The target was the host attachment protein from Criblamydiaceae, possibly a single domain of it.

Target sequence: MQKETWIVVANKEKARIFEVEKFGSLKEIHTLIHPQSGLKADELYSDNMGCTTEAFRMGQHMMEPATTYKVKEAIIFARQISKYLDAEKKTGSFTRMFLMAEPSFLGVLRNELSASVTKCVEAEVSKDLTKFTAGEIWTHMPVVN

Starting binder: DEEEEEELEELLHIFNVFVGIIQLMAENGDSADNITFTPQGRRTLRRLRELMRRRRRREREQQ

Predicted structure:
């Protein structure tokens, strides 16, 4: 079985997955993008404008829709990431993983990972590193070869 | 032996990549406090340290 090490770099909108190559640098092997659907929350409000009492209560429930919507969307995206990682773990694509995510998303993501994927995590980094390229990481490595 | 040297080189490479990421973070104003090793990660680090210790012992015995 291959002993592949993956590095997952994520925030609430994007996850970038890199494989550590034995004789090379990081190779970006997959990207998951969560669509920015914040604008569609306003359309959901208008879809409920028929009931007097229920629409009023739903309106009150949605008085802070941006915060609740953002938390719900983060969980949805974390589940998408977890589903991908679990499928790849089951096929033997990696045995070790480093998890790097924006602080508020790291906790959400950790809670959604399967037990088998969680057992592969060597370290967690609480920082949004999605903007860094593999080349930037490569140039900062202390020893190559 | 050769199996231990291959394991050592593998682990060194993996953690050199990780150290590179840490250094990039530091240059962008973050601290090492953002890093948490899991129980599995701590076991891997202990293995790496043991392999390095064995290499150093072999080198002393060859002198």

Every statement here about binding, like every structure, came from computation rather than measurement.

N28Q/T36K left predicted affinity about the same. Binder Asn28 had rested against target Phe132, whereas Gln28 only grazed target Lys127. On the binder's strand, Lys36 kept the backbone hydrogen bond that Thr36 made with target Glu124, as a main-chain bond often can after a side-chain swap. The starting design remained the reference, the best so far and the parent of the next mutant.

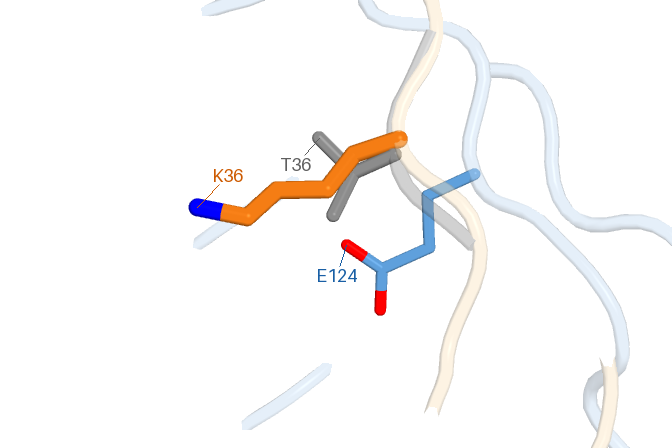
T36K beside target Glu124, with the old side chain gray, the new one orange and the target blue. Dashes in these pictures mark polar contacts in a single prediction; a bond that most other predictions lack is treated as absent in the text.

F15L/L24F/F37I raised predicted affinity and became the reference. In the binder's first helix, Phe24 kept the leucine's contacts with target Phe132, Glu136 and Ile137 and exchanged His140 for Leu129. A broad ring plausibly suited this largely hydrophobic patch. Binder position 15 lost target Phe98, and position 37 loosened against target Ala123, so Phe24 was the likeliest contributor, though it was not tested alone.

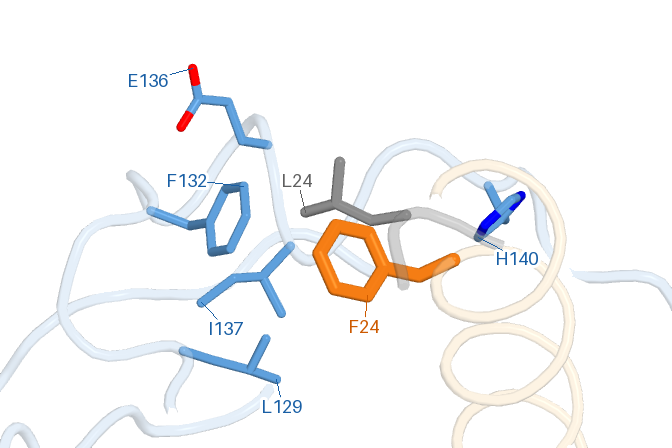
L24F among target Leu129, Phe132, Glu136, Ile137 and His140.

With I14V/G41I, predicted affinity fell sharply. The shorter binder Val14 lost target Thr5. In the second helix, Ile41 pressed on target Glu122, where glycine had scarcely made contact, and binder Thr38 lost its packing against target Ala123 and Glu124. The added bulk may have pried the neighboring loop away.

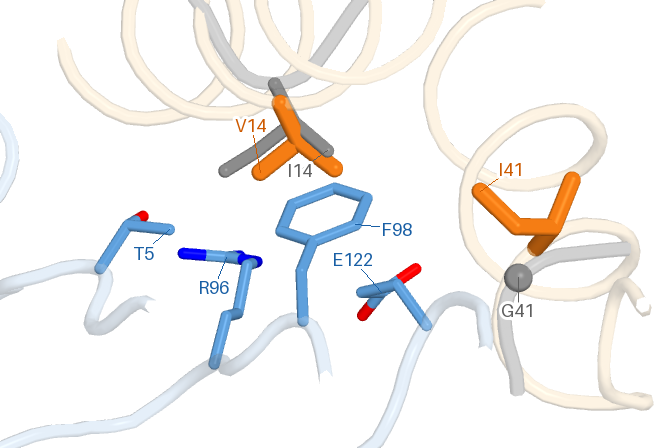
I14V/G41I with target Thr5, Arg96, Phe98 and Glu122.

L12V/F18M/G41R also brought a large fall in predicted affinity. In the reference, binder Leu12 touched target Val144, and binder Phe18 lay against target Phe98, Glu122 and Ala123. The mutant could not be placed reliably on the target, leaving no new contacts to interpret. Crowding at binder position 41 was again a suspect.

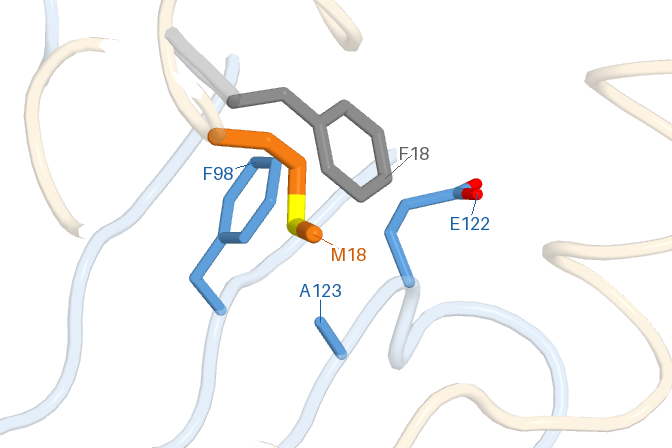
F18M with target Phe98, Glu122 and Ala123.

Predicted affinity held steady for N16G/N28A, which was not kept. Binder Gly16 retained only faint contact with target Pro142, and Ala28 gave up a marginal contact with target Phe132. Neither first-helix asparagine appeared essential.

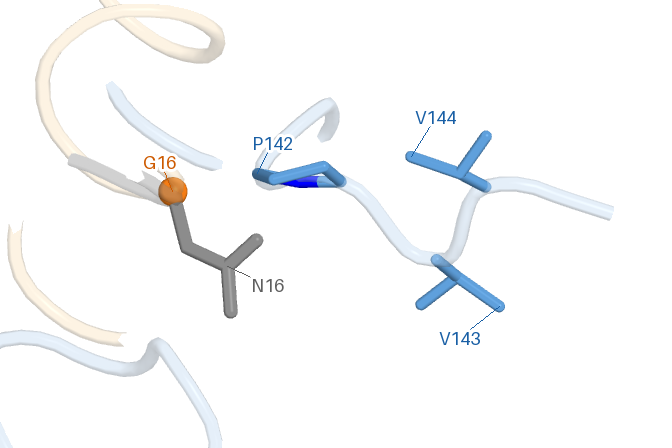
N16G near target Pro142, Val143 and Val144.

V17A/Q23L lowered predicted affinity. Binder Val17 had nestled against target Val20, Phe98 and Trp138; alanine reached Val20 and Gly24 but neither aromatic ring. Binder position 23 hardly met the target before or after, so lost hydrophobic packing at 17 seemed the better explanation.

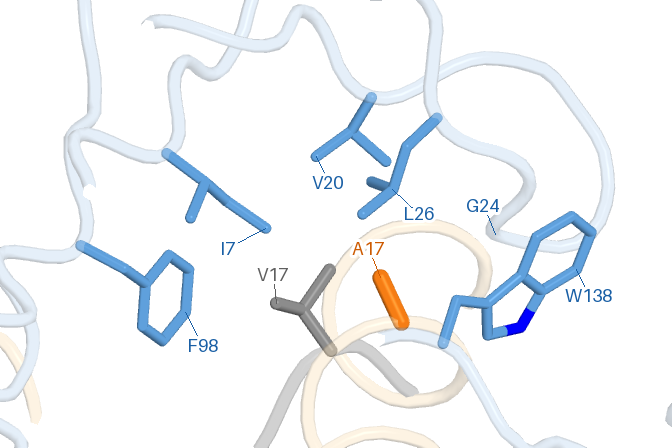
V17A among target Ile7, Val20, Gly24, Leu26, Phe98 and Trp138.

Predicted affinity fell with F24L/N34F. Binder Leu24 held only target Ile137, losing Leu129, Phe132 and Glu136, while Phe34 in the binder's loop preserved the backbone pairing with target Ser126. This reversal strengthened the case for phenylalanine at 24.

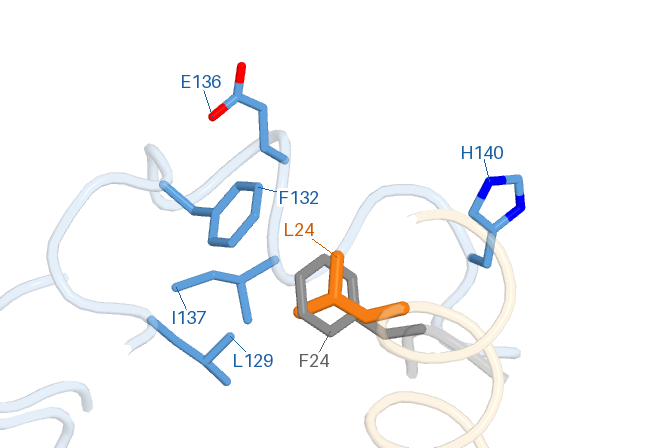
F24L with target Leu129, Phe132, Glu136, Ile137 and His140.

F18W/Q40E sent predicted affinity far below the reference. Binder Trp18 still met target Phe98, Glu122 and Ala123, and Glu40 still met target Lys119, so the direct contacts explained little. Elsewhere, binder Ile14, Val17 and Thr38 lost target Glu122, Trp138 and Ala123, respectively, perhaps because the larger ring unsettled the helix.

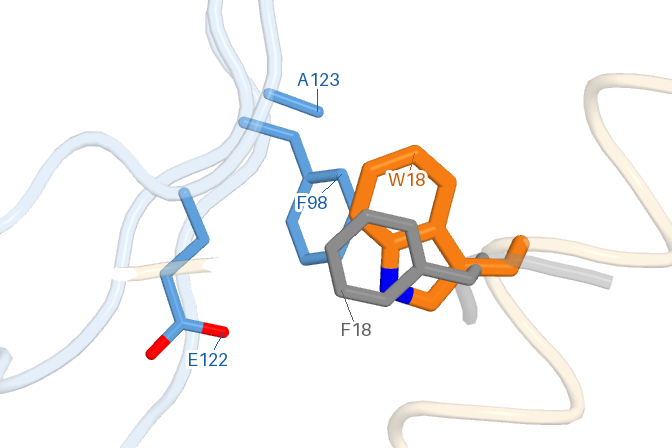
F18W against target Phe98, Glu122 and Ala123.

Q23E/E27N made no real difference to predicted affinity, and the reference stood. Both binder positions had only skimmed the target around His140. Afterward Glu23 brushed target Met141 and Asn27 had no lasting partner, consistent with a tolerant edge of the interface.

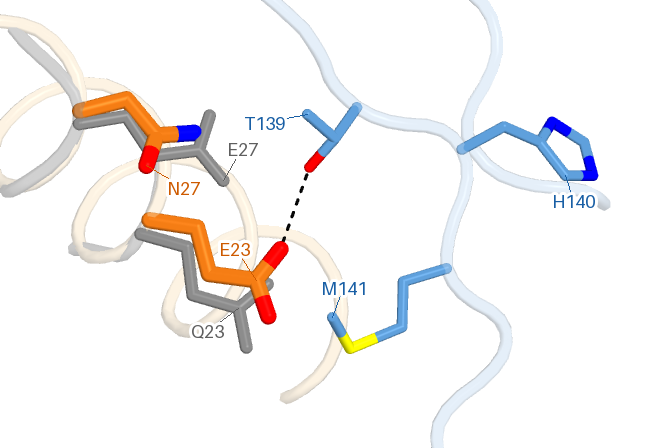
Q23E/E27N near target Thr139, His140 and Met141.

For I14R/G41Y, predicted affinity dropped steeply. No dependable bound arrangement emerged. Binder Ile14 had packed against target Thr5, Arg96, Phe98 and Glu122, so arginine would bring positive charge near Arg96, while tyrosine would crowd the glycine's position. Either could have been responsible.

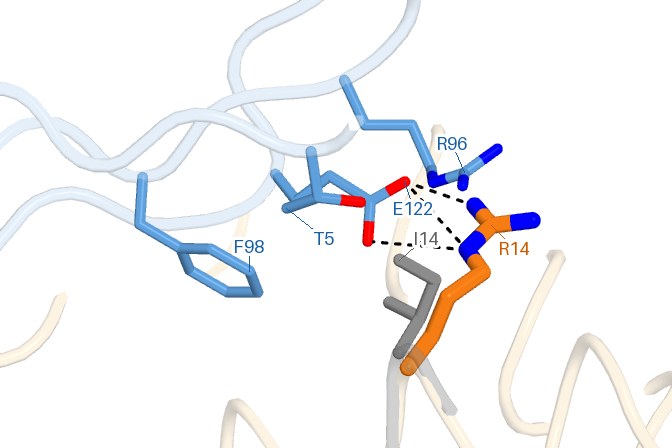
I14R with target Thr5, Arg96, Phe98 and Glu122.

V17K/D30E reduced predicted affinity. Binder Lys17 touched target Met141 in place of Val20, Phe98 and Trp138, whereas Glu30 in the loop maintained the salt bridge to target Lys127. The likely cost was putting a charged side chain at a hydrophobic site.

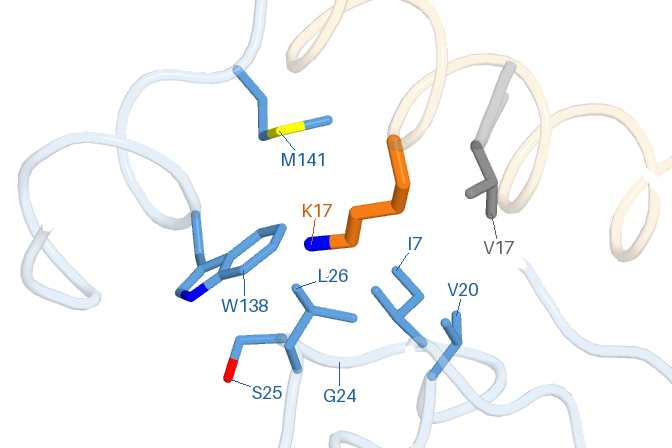
V17K among target residues including Val20, Trp138 and Met141.

Predicted affinity rose with A32L/N34K, and both loop changes entered the reference. Binder position 32 had no persistent target contact as either residue. Lys34 kept the backbone bond to target Ser126 and added packing against it, but also sat near the like charge of target Lys127. The extra packing may have helped, although the contacts did not fully explain the gain.

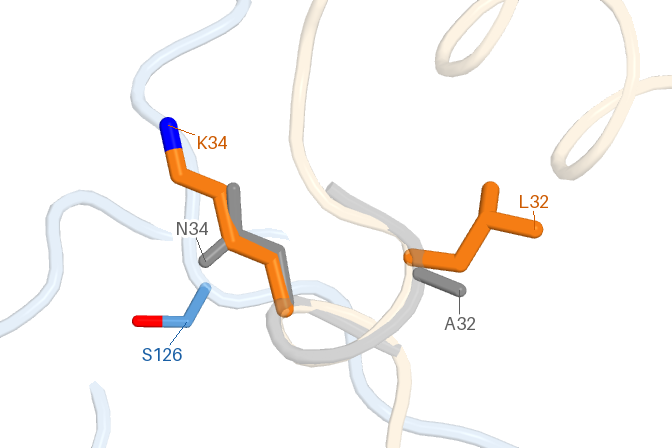
A32L/N34K beside target Ser126.

I14V/G41I, repeated on the new reference, again cut predicted affinity sharply. Binder Val14 lost target Thr5 as before. Ile41 packed against target Glu122 and formed a backbone hydrogen bond to it, yet binder Thr38 again lost its packing on target Ala123 and Glu124. The new contacts apparently could not repay those lost.

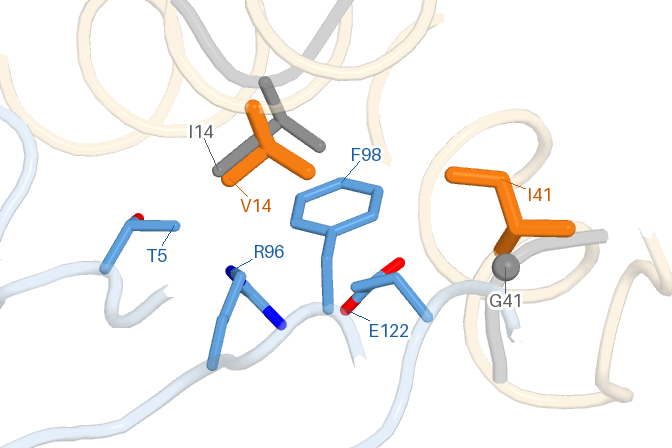
I14V/G41I amid target Thr5, Arg96, Phe98 and Glu122.

E10D/I37V left predicted affinity essentially level and was set aside. Binder Asp10, in the first helix, preserved the salt bridge to target Arg96 and formed one with Lys3. Val37, like isoleucine, only grazed target Glu122 and Ala123. Shorter side chains of the same character seemed acceptable at both sites.

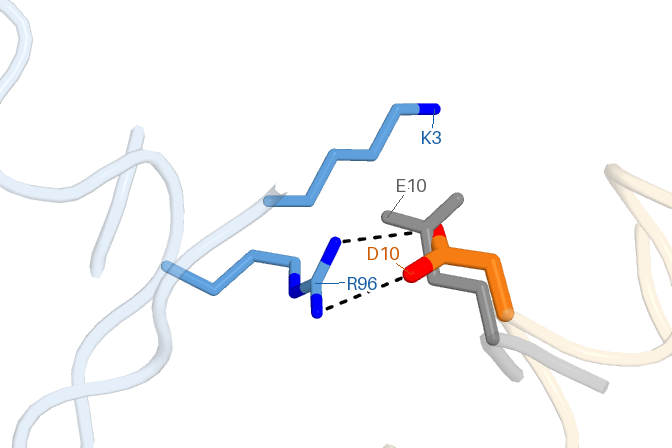
E10D with target Lys3 and Arg96.

A large fall in predicted affinity followed Q23N/I37F/G41I. Binder Asn23 gained a hydrogen bond to the backbone of target His140, and Phe37 made little contact. Ile41 once more leaned on target Glu122 as binder Thr38 lost target Ala123 and Glu124. Because this pattern recurred with binder Ile14 intact, G41I looked like the common cause.

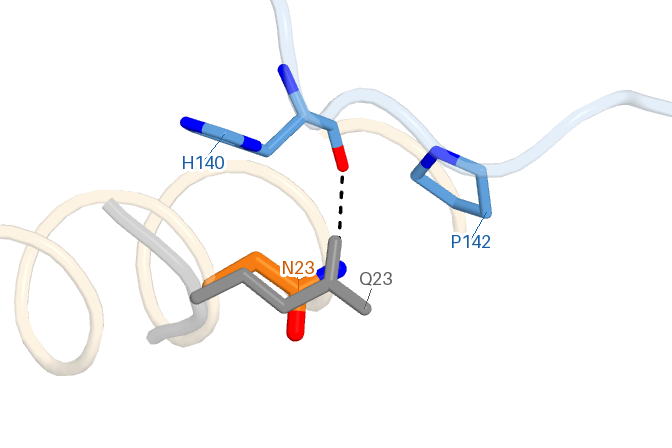
Q23N near target His140 and Pro142.

E10T/F24Y brought predicted affinity down. Neutral binder Thr10 lost the glutamate's contact with target Lys3 and its salt bridge to Arg96. Binder Tyr24 retained target Leu129 and Phe132 but lost Glu136 and Ile137, possibly because its hydroxyl fitted the patch poorly. The two effects could not be separated.

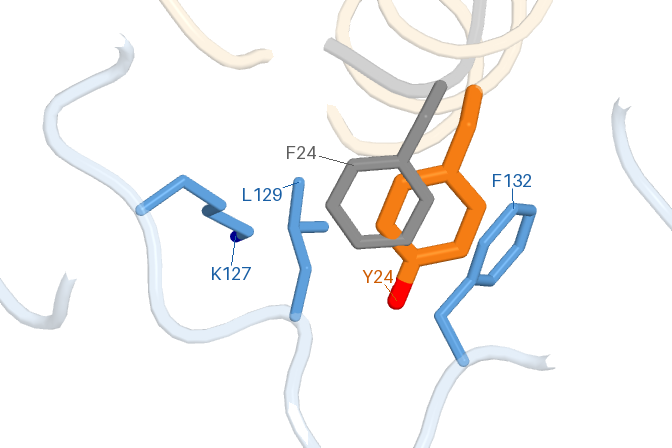
F24Y with target Lys127, Leu129 and Phe132, the old binder superimposed on the new pose.

Predicted affinity fell heavily for I35E/T44N. On the binder's strand, Ile35 had lightly touched target Glu124 and Val125; Glu35 made no stable contact, and neighboring Lys34 lost its backbone bond to target Ser126. In the second helix, Asn44 kept the threonine's hydrogen bond to target Glu122 but not that to Arg96. Weakened strand pairing and the missing bond may both have mattered.

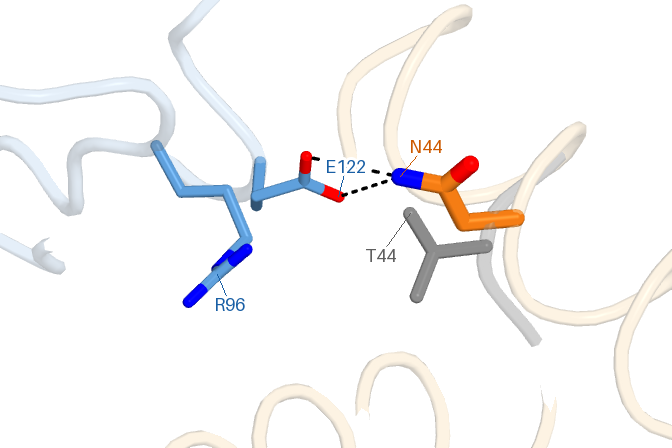
T44N with target Arg96 and Glu122.

H13I/F18M increased predicted affinity and became the reference. Binder His13 had only hovered by target Thr5, Val20, Glu21 and Lys22, whereas Ile13 packed against Val20 and Val144, a good nonpolar match. Met18 kept target Phe98 while releasing Glu122 and Ala123, and binder Ile21 gained target Val125. Flexible methionine may have let the helix settle, but neither change was isolated. Its presence here suggested that F18M had not been the main fault in L12V/F18M/G41R.

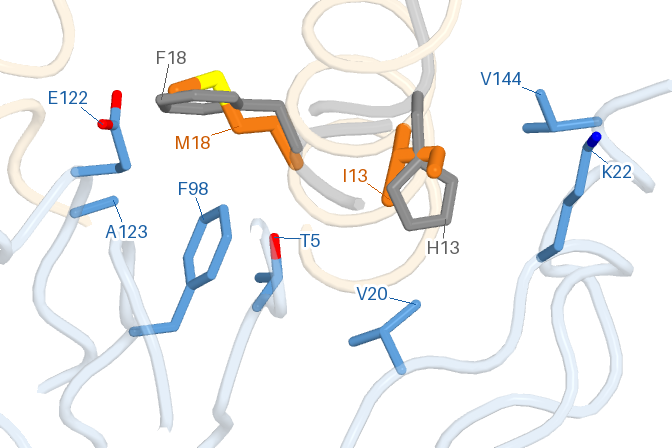
H13I/F18M with target Thr5, Val20, Lys22, Phe98, Glu122, Ala123 and Val144.

This mutant was the best overall, carrying H13I/F15L/F18M/L24F/A32L/N34K/F37I. Its predicted affinity was far above that of the starting design, and its interface was modelled with confidence.

Final binder: DEEEEEELEELLIILNVMVGIIQFMAENGDSLDKITITPQGRRTLRRLRELMRRRRRREREQQ

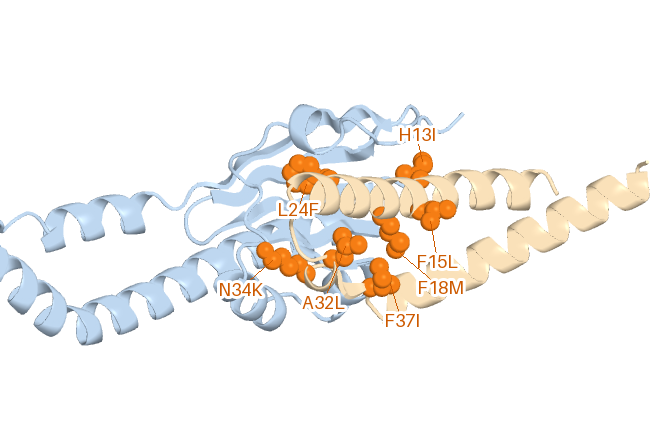
The whole final complex, with the target pale blue, the binder pale orange and side chains that differ from the start as orange spheres.

The predictions favored a binder helix with a hydrophobic face: Ile13 against target Val20 and Val144; Ile14, Val17, Met18 and Ile21 around target Phe98; Met25 on target Val125; and Phe24 on target Leu129, Phe132 and Ile137. Acidic binder residues flanked that face, position 10 pairing with target Lys3 or Arg96 and position 30 with target Lys127. Alongside, the backbones of binder residues 34, 36 and 38 paired with target Ser126, Glu124 and Glu122, apparently helped by tiny Gly41 and hydrogen-bonding Thr44. Binder positions 16, 27, 28 and 36 tolerated the substitutions tried.

Since changes always came in combination, the warnings were inferences. The predictions argued most consistently against bulk at binder position 41, and more tentatively against alanine or lysine at 17, tryptophan at 18, leucine or tyrosine at 24, charge at 14 or 35, and loss of the acid at 10.